Mutating an Antibody Fv Against a PPC Domain-Containing Protein

The site on this PPC domain-containing protein from Bdellovibrionota poses a problem of mixed chemistry. Along its strands and an adjoining loop, acidic and basic side chains lie among aromatic rings and exposed backbone, so a binder must satisfy polar groups while fitting closely enough to exclude water. Structures and outcomes alike are computed here, and none is measured.

Target: MEWTTVENGDCLIRMNKDQEIMTALTQWAIDNGHSAGSFQAIGALKEAELGYYHLHSQTYDKKVFKDEMELISLHGNLSLVDGKPFVHIHVSLGDAEFKVWGGHLFNGKVAVTCEIFFRPFKANVYREFNPDIGLKHLCFIHNNR

Starting Fv: VH: QVQLVQSGAEVKKPGSSVKVSCKASGGTLSDDLISWVRQAPGQGLEWMGWIIPDEGNANYAQKFQGRVIITADESSNTAYMELNSLKSEDTAVYYCAKNLQIEEGGIIRQGKFGLDIWGQGTMVTVSS VL: DIVLTQTPLSLPVSLGDQASISCRSSQSLLDSYGNTFLHWYLQKPGQSPKLLIYKVSNRASGVPDRFSGSGSGTDFTLKISRVEAEDLGVYFCSQYLQGGKYTFGAGTKLELK

The two are predicted to dock like this:
Amino acid sequence: MEWTTVENGDCLIRMNKDQEIMTALTQWAIDNGHSAGSFQAIGALKEAELGYYHLHSQTYDKKVFKDEMELISLHGNLSLVDGKPFVHIHVSLGDAEFKVWGGHLFNGKVAVTCEIFFRPFKANVYREFNPDIGLKHLCFIHNNR
Amino acid sequence: QVQLVQSGAEVKKPGSSVKVSCKASGGTLSDDLISWVRQAPGQGLEWMGWIIPDEGNANYAQKFQGRVIITADESSNTAYMELNSLKSEDTAVYYCAKNLQIEEGGIIRQGKFGLDIWGQGTMVTVSS
Amino acid sequence: DIVLTQTPLSLPVSLGDQASISCRSSQSLLDSYGNTFLHWYLQKPGQSPKLLIYKVSNRASGVPDRFSGSGSGTDFTLKISRVEAEDLGVYFCSQYLQGGKYTFGAGTKLELK
Repeated sequence: MEWTTVENGDCLIRMNKDQEIMTALTQWAIDNGHSAGSFQAIGALKEAELGYYHLHSQTYDKKVFKDEMELISLHGNLSLVDGKPFVHIHVSLGDAEFKVWGGHLFNGKVAVTCEIFFRPFKANVYREFNPDIGLKHLCFIHNNR
Repeated sequence: QVQLVQSGAEVKKPGSSVKVSCKASGGTLSDDLISWVRQAPGQGLEWMGWIIPDEGNANYAQKFQGRVIITADESSNTAYMELNSLKSEDTAVYYCAKNLQIEEGGIIRQGKFGLDIWGQGTMVTVSS
Repeated sequence: DIVLTQTPLSLPVSLGDQASISCRSSQSLLDSYGNTFLHWYLQKPGQSPKLLIYKVSNRASGVPDRFSGSGSGTDFTLKISRVEAEDLGVYFCSQYLQGGKYTFGAGTKLELK
């Protein structure tokens, strides 16, 4: 992939065909020393695994898409889990019939390109497991400490 | 099909820890929950907890909260259960188990259809 | 936690008998989508448990049609139309509804008279 930093420290990223979004963004954050921030993107995927989380059972329903899909929207954040960058992303995908499918992104393979905007945060943000919800939720460290 | 092969029997002293492994073969560990269930001699089944291997999230029965750690290593296709501060009451056969997967309308529903694939069990004896 | 109460705890039979095992839940197992995730297992002596029935009434792969499950809400039944020697062992019900936690009944031992 290719990327540039703009004046305010925000980043523009182009992912290429066959890159997997979750692993590529995680490694990119490691290589560039990012520990917190937000993602937005548009593009195209040729494979995606989406999830829907059921609080009552604390498990996912999963659906795999192997058709080429429009990445209409990607929203996510970067935080630390056990001191390491962790990418959390939800997406909306458009199919060839213009139906929209959405959910938690487990993995997504780029079909053509994905154009990604990253805004780094200076805050220390991490996640801890919360047994009441069965997920790792955001926790905050105040910067003046 | 998928088989779960567990590590061998262990004899432990009170206050120590045990770590039991559960390796999947003929399939992947990571596509549904892996549960740990124990059975004391002559007793019923007791659920200890589960892990979602690809998320690393674990959920534990209240009785074991703070003493049990369930982990997974996708690269070795292996799940682990560690039980700390062992007591004689922890003498049991420890099983790992994987849920039945049923696809309904193109959707895989994690964790809901019972425990289909069981490991052979690992006897852990805690004695002084 | 949801408690599952099995009756009887011991069920002596002769081969060829019909057998019926009850599982009662402390609260309804019907979820908001109309599903009930109540399952039955058989553990033969010296073996790991095996799934017999999932989602109240569905036989797992390879389970003979002499096994049937029924029930709703809080009351569930496993029936064996003609007991064979290979059916002897301990039967457990289980559920998965709330908080991501499994619970098991205490078991029913099916044994020869």

Binder residues are marked HC (heavy chain) or LC (light chain), unmarked residues belong to the target, and numbering is sequential along each chain. Each design is made from, and compared with, the best so far, called the reference.

(1) HC K112P replaces a CDR-H3 lysine that only grazes H54, H56, S57, T59 and D61. The variant is predicted to be a much stronger binder and becomes the reference. The proline packs against S57, and HC N59 gains contact with F129. A compact ring that restrains the loop probably suits this position better than a long, mobile side chain.

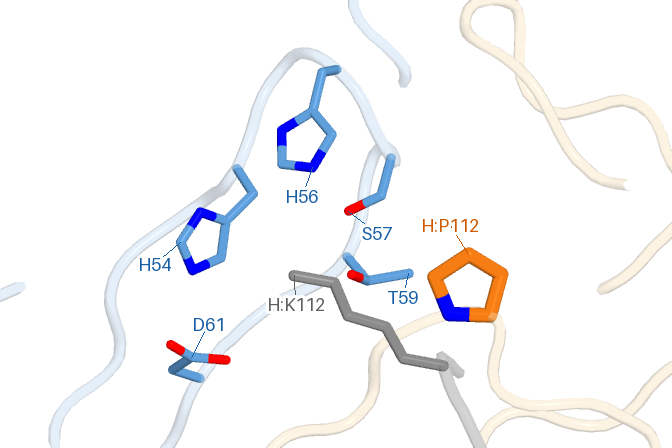
HC K112P near target H54, H56, S57, T59 and D61, with the old side chain gray, the new one orange and target residues blue. Each close-up shows one of several predicted models, with close polar atoms joined by dashes; the text follows the consensus of the predictions, so the two can differ.

(2) HC Q110W alters a CDR-H3 glutamine that lies against Y60 and hydrogen-bonds to its backbone. The modelled bond with the target is far weaker than in the reference. No reliable pose emerges, so the cause is uncertain, though the indole may be too bulky for so close an approach to the strand.

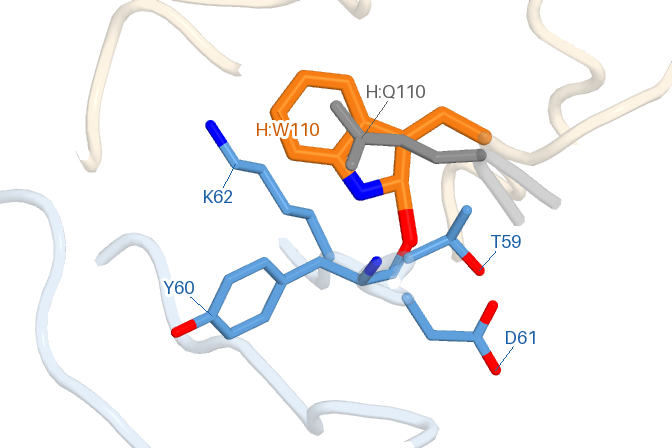
HC Q110W with target T59, Y60, D61 and K62.

(3) HC Q110N shortens that glutamine, while HC P112R replaces the proline resting on S57. The variant loses predicted affinity. The arginine packs on H54 and S57, hydrogen-bonds to T59 and forms a salt bridge with D61, but the asparagine lacks the backbone-to-backbone bond with Y60. The new contacts may not repay that loss and the removal of proline's rigidity.

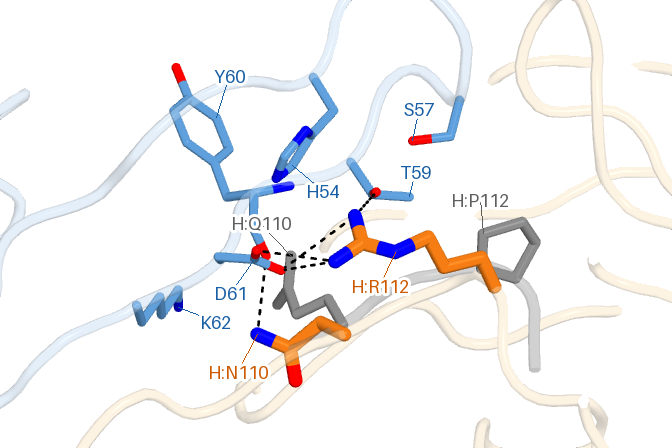
HC Q110N and HC P112R with target H54, S57, T59, Y60, D61 and K62.

(4) HC G56A and HC N57D change neighbouring CDR-H2 residues, of which the glycine brushes K136 and the asparagine packs against it. The variant is predicted to bind about as well as the reference and is not carried forward. The aspartate forms a salt bridge with K136, while the alanine stays marginal. The cost of desolvating the charges may cancel their attraction.

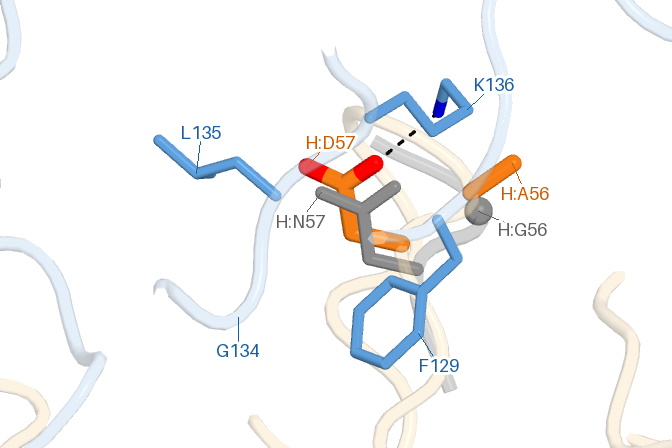
HC G56A and HC N57D with target F129, G134, L135 and K136.

(5) HC L33H replaces a CDR-H1 leucine packed on T59, and LC F37Y adds a hydroxyl to a CDR-L1 ring at the fringe of H56 and S57. The computed bond is stronger, and this design becomes the reference. The histidine still packs on T59 and hydrogen-bonds to the Q58 backbone, while the tyrosine hydrogen-bonds to H56. HC D31 also settles against K62 and F106, taking over the salt bridge to K62 from HC D54. Both new side chains seem to suit their polar surroundings, but their contributions cannot be separated.

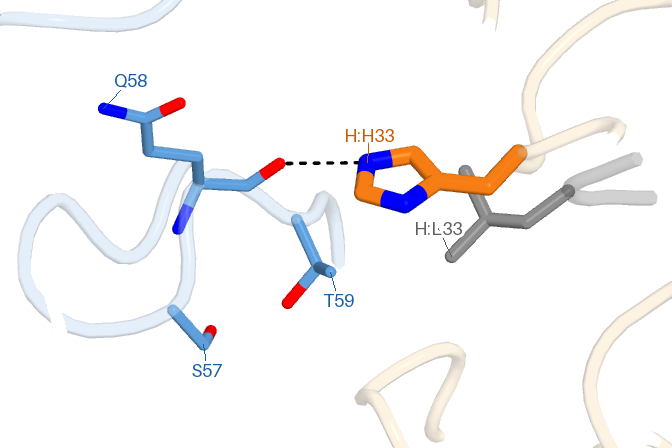
HC L33H with target S57, Q58 and T59.

(6) HC N59G removes a CDR-H2 side chain that rests on F129. The variant loses affinity in the prediction. Glycine scarcely reaches the ring, and HC D31 gives up its contacts with K62 and F106. The asparagine probably supplies useful packing and helps to seat the heavy chain.

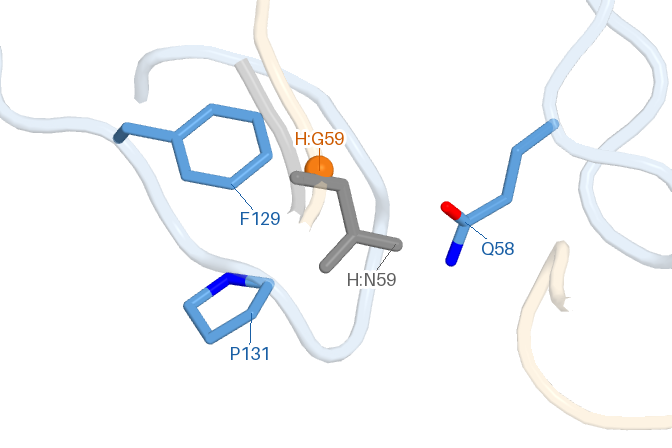
HC N59G with target Q58, F129 and P131.

(7) HC N57G removes an asparagine now packed on F129 and L135, and HC Q110S trims the glutamine hydrogen-bonded to Y60 and D61. The variant is predicted to be a weaker binder. Serine keeps those bonds and adds one to T59, but glycine makes only glancing contact, and HC I52 and HC E55 leave Y60. Lost packing is a plausible cause, and either mutation could be responsible.

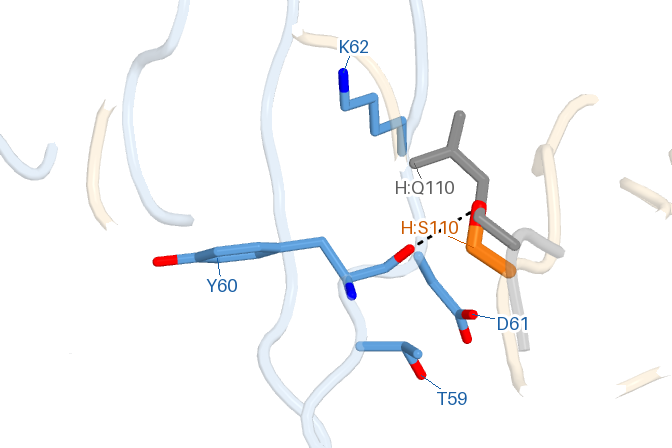
HC Q110S with target T59, Y60, D61 and K62.

(8) HC I108R changes a CDR-H3 isoleucine that packs on K62 and pairs with its backbone. The modelled bond is weaker than in the reference. Arginine preserves both interactions and forms a salt bridge with E49, but it brings positive charge close to K62, and HC D31 no longer packs there. Repulsion probably outweighs the new ion pair.

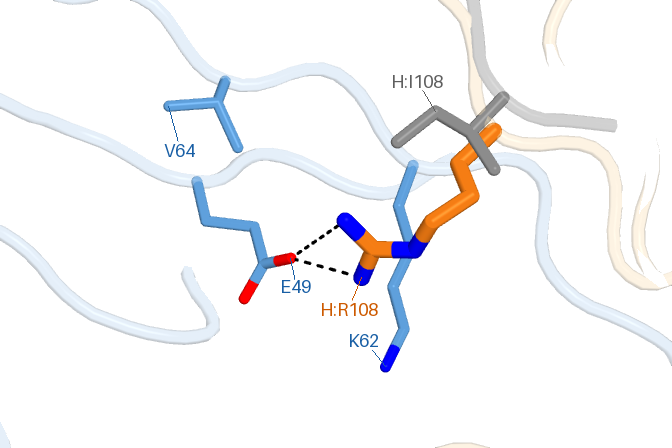
HC I108R with target E49, K62 and V64.

(9) HC P112S replaces the proline on S57, and LC G100D replaces a CDR-L3 glycine that skims Q58. The variant suffers a large loss of predicted affinity. Serine makes only faint contact with S57 and T59, aspartate finds no stable partner, and HC D31 loses its hold on K62 and F106. Exchanging either proline or glycine could disturb the shape of its loop.

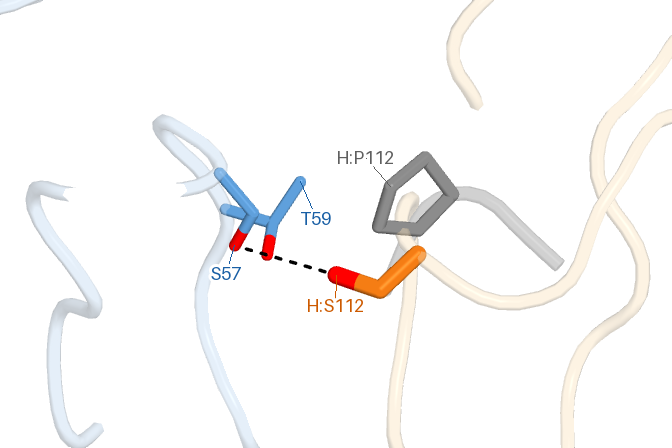
HC P112S with target S57 and T59.

(10) HC I52T changes a CDR-H2 isoleucine packed on Y60, and HC Q101T a CDR-H3 glutamine with no lasting target contact. The variant is predicted to be a stronger binder and becomes the reference. Neither threonine touches the target consistently, so their own contacts do not explain the gain. The effect may be indirect, since HC N57 gains a hydrogen bond to K136, HC R109 packs on D61, and HC Q110 regains backbone pairing with Y60.

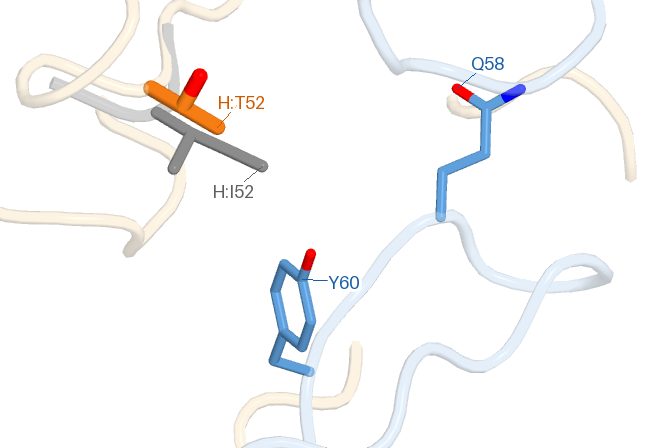
HC I52T with target Q58 and Y60.

(11) HC Q110I replaces the glutamine, which now pairs with the Y60 backbone and both packs on and hydrogen-bonds to K62. The computed bond with the target is weaker. Isoleucine retains the pairing and packing but cannot offer lysine a side-chain hydrogen bond, and HC H33 loses its bond to Q58. The position appears to prefer a slender, polar side chain of glutamine's length.

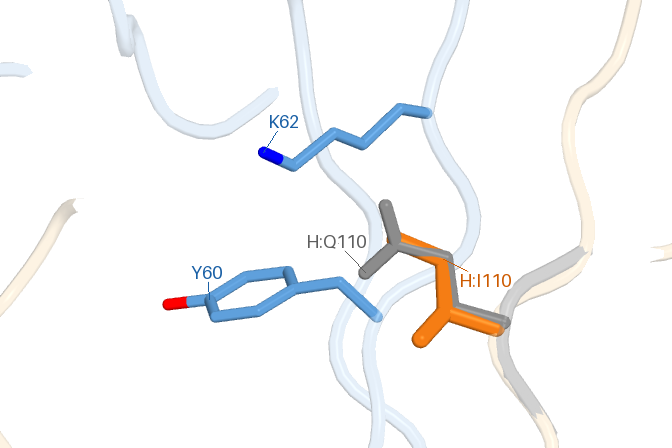
HC Q110I with target Y60 and K62.

(12) HC I107L exchanges a CDR-H3 isoleucine packed on D61 for its isomer. The variant loses a great deal of predicted affinity. Leucine only grazes D61 and K62, while the HC D31 packing and the HC H33 hydrogen bond disappear. Because size and hydrophobicity hardly change, isoleucine's β-branched shape is probably what matters.

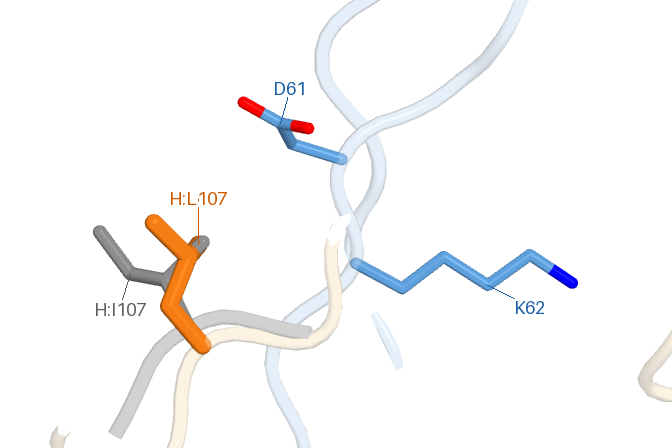
HC I107L with target D61 and K62.

(13) HC E55A truncates a CDR-H2 glutamate that packs on F86 and hydrogen-bonds through its backbone to K136, and LC G99A enlarges a CDR-L3 glycine just within reach of Q58. The variant is predicted to be a weaker binder. LC A99 packs on Q58, but HC A55 has no persistent contact. The glutamate's lost contacts may explain the result, although the added LC methyl could also shift the fit.

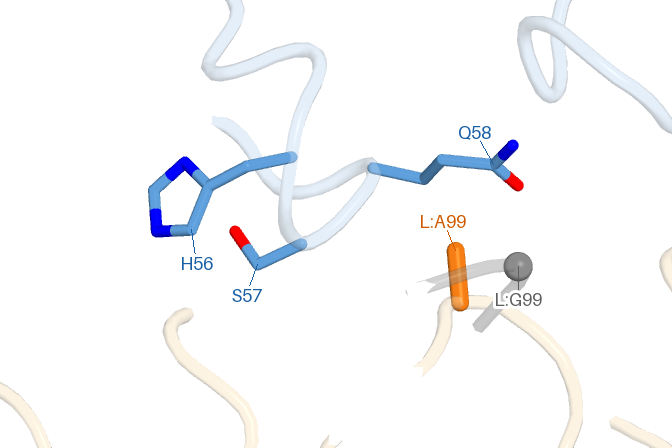
LC G99A with target H56, S57 and Q58.

(14) HC N57E replaces the asparagine that packs on F129 and hydrogen-bonds to K136, and HC I107H replaces the isoleucine on D61. The modelled bond is far weaker than in the reference, and no dependable pose is found. Because aspartate was tolerated at HC 57 in an earlier design and even leucine was costly at HC 107, the histidine is the likelier cause, though it is not tested alone.

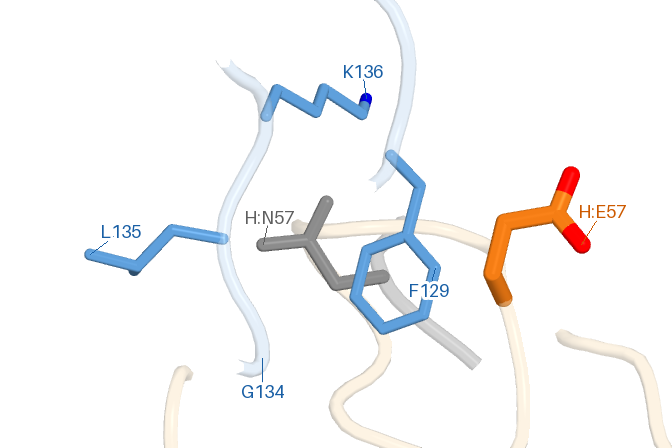
HC N57E with target F129, G134, L135 and K136.

The best overall is design 10, which carries HC L33H, I52T, Q101T and K112P together with LC F37Y. It is predicted to bind far more strongly than the starting Fv, with a confidently modelled interface.

Final Fv: VH: QVQLVQSGAEVKKPGSSVKVSCKASGGTLSDDHISWVRQAPGQGLEWMGWITPDEGNANYAQKFQGRVIITADESSNTAYMELNSLKSEDTAVYYCAKNLTIEEGGIIRQGPFGLDIWGQGTMVTVSS VL: DIVLTQTPLSLPVSLGDQASISCRSSQSLLDSYGNTYLHWYLQKPGQSPKLLIYKVSNRASGVPDRFSGSGSGTDFTLKISRVEAEDLGVYFCSQYLQGGKYTFGAGTKLELK

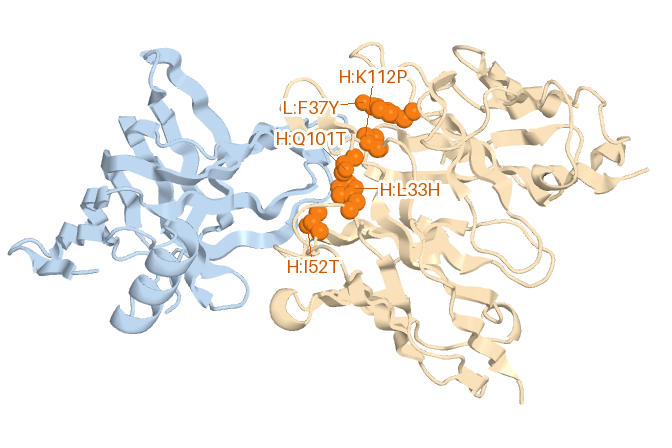
The final complex, with the target pale blue, the binder pale orange and side chains that differ from the start as orange spheres.

For this target, the predictions favor a CDR-H3 fitted closely along S57 to K62. HC I107 packs on D61, HC R109 forms a salt bridge with it, HC I108 and HC Q110 pair with the strand's backbone, and HC P112 rests on S57. The preferred side chains are β-branched and hydrophobic at HC 107, uncharged at HC 108, long and polar at HC 110, and rigid at HC 112. Around this core, polar rings at HC H33, LC Y37 and LC Y96 hydrogen-bond to Q58, H56 and S57 respectively, and the acidic HC D31 meets K62. CDR-H2 fares best with side chains at HC 55, 57 and 59 long enough to reach F86, F129 or K136. The predictions disfavor trimming these to glycine or alanine, adding bulk at HC 110, placing positive charge beside K62, and giving up a close fit for an extra salt bridge.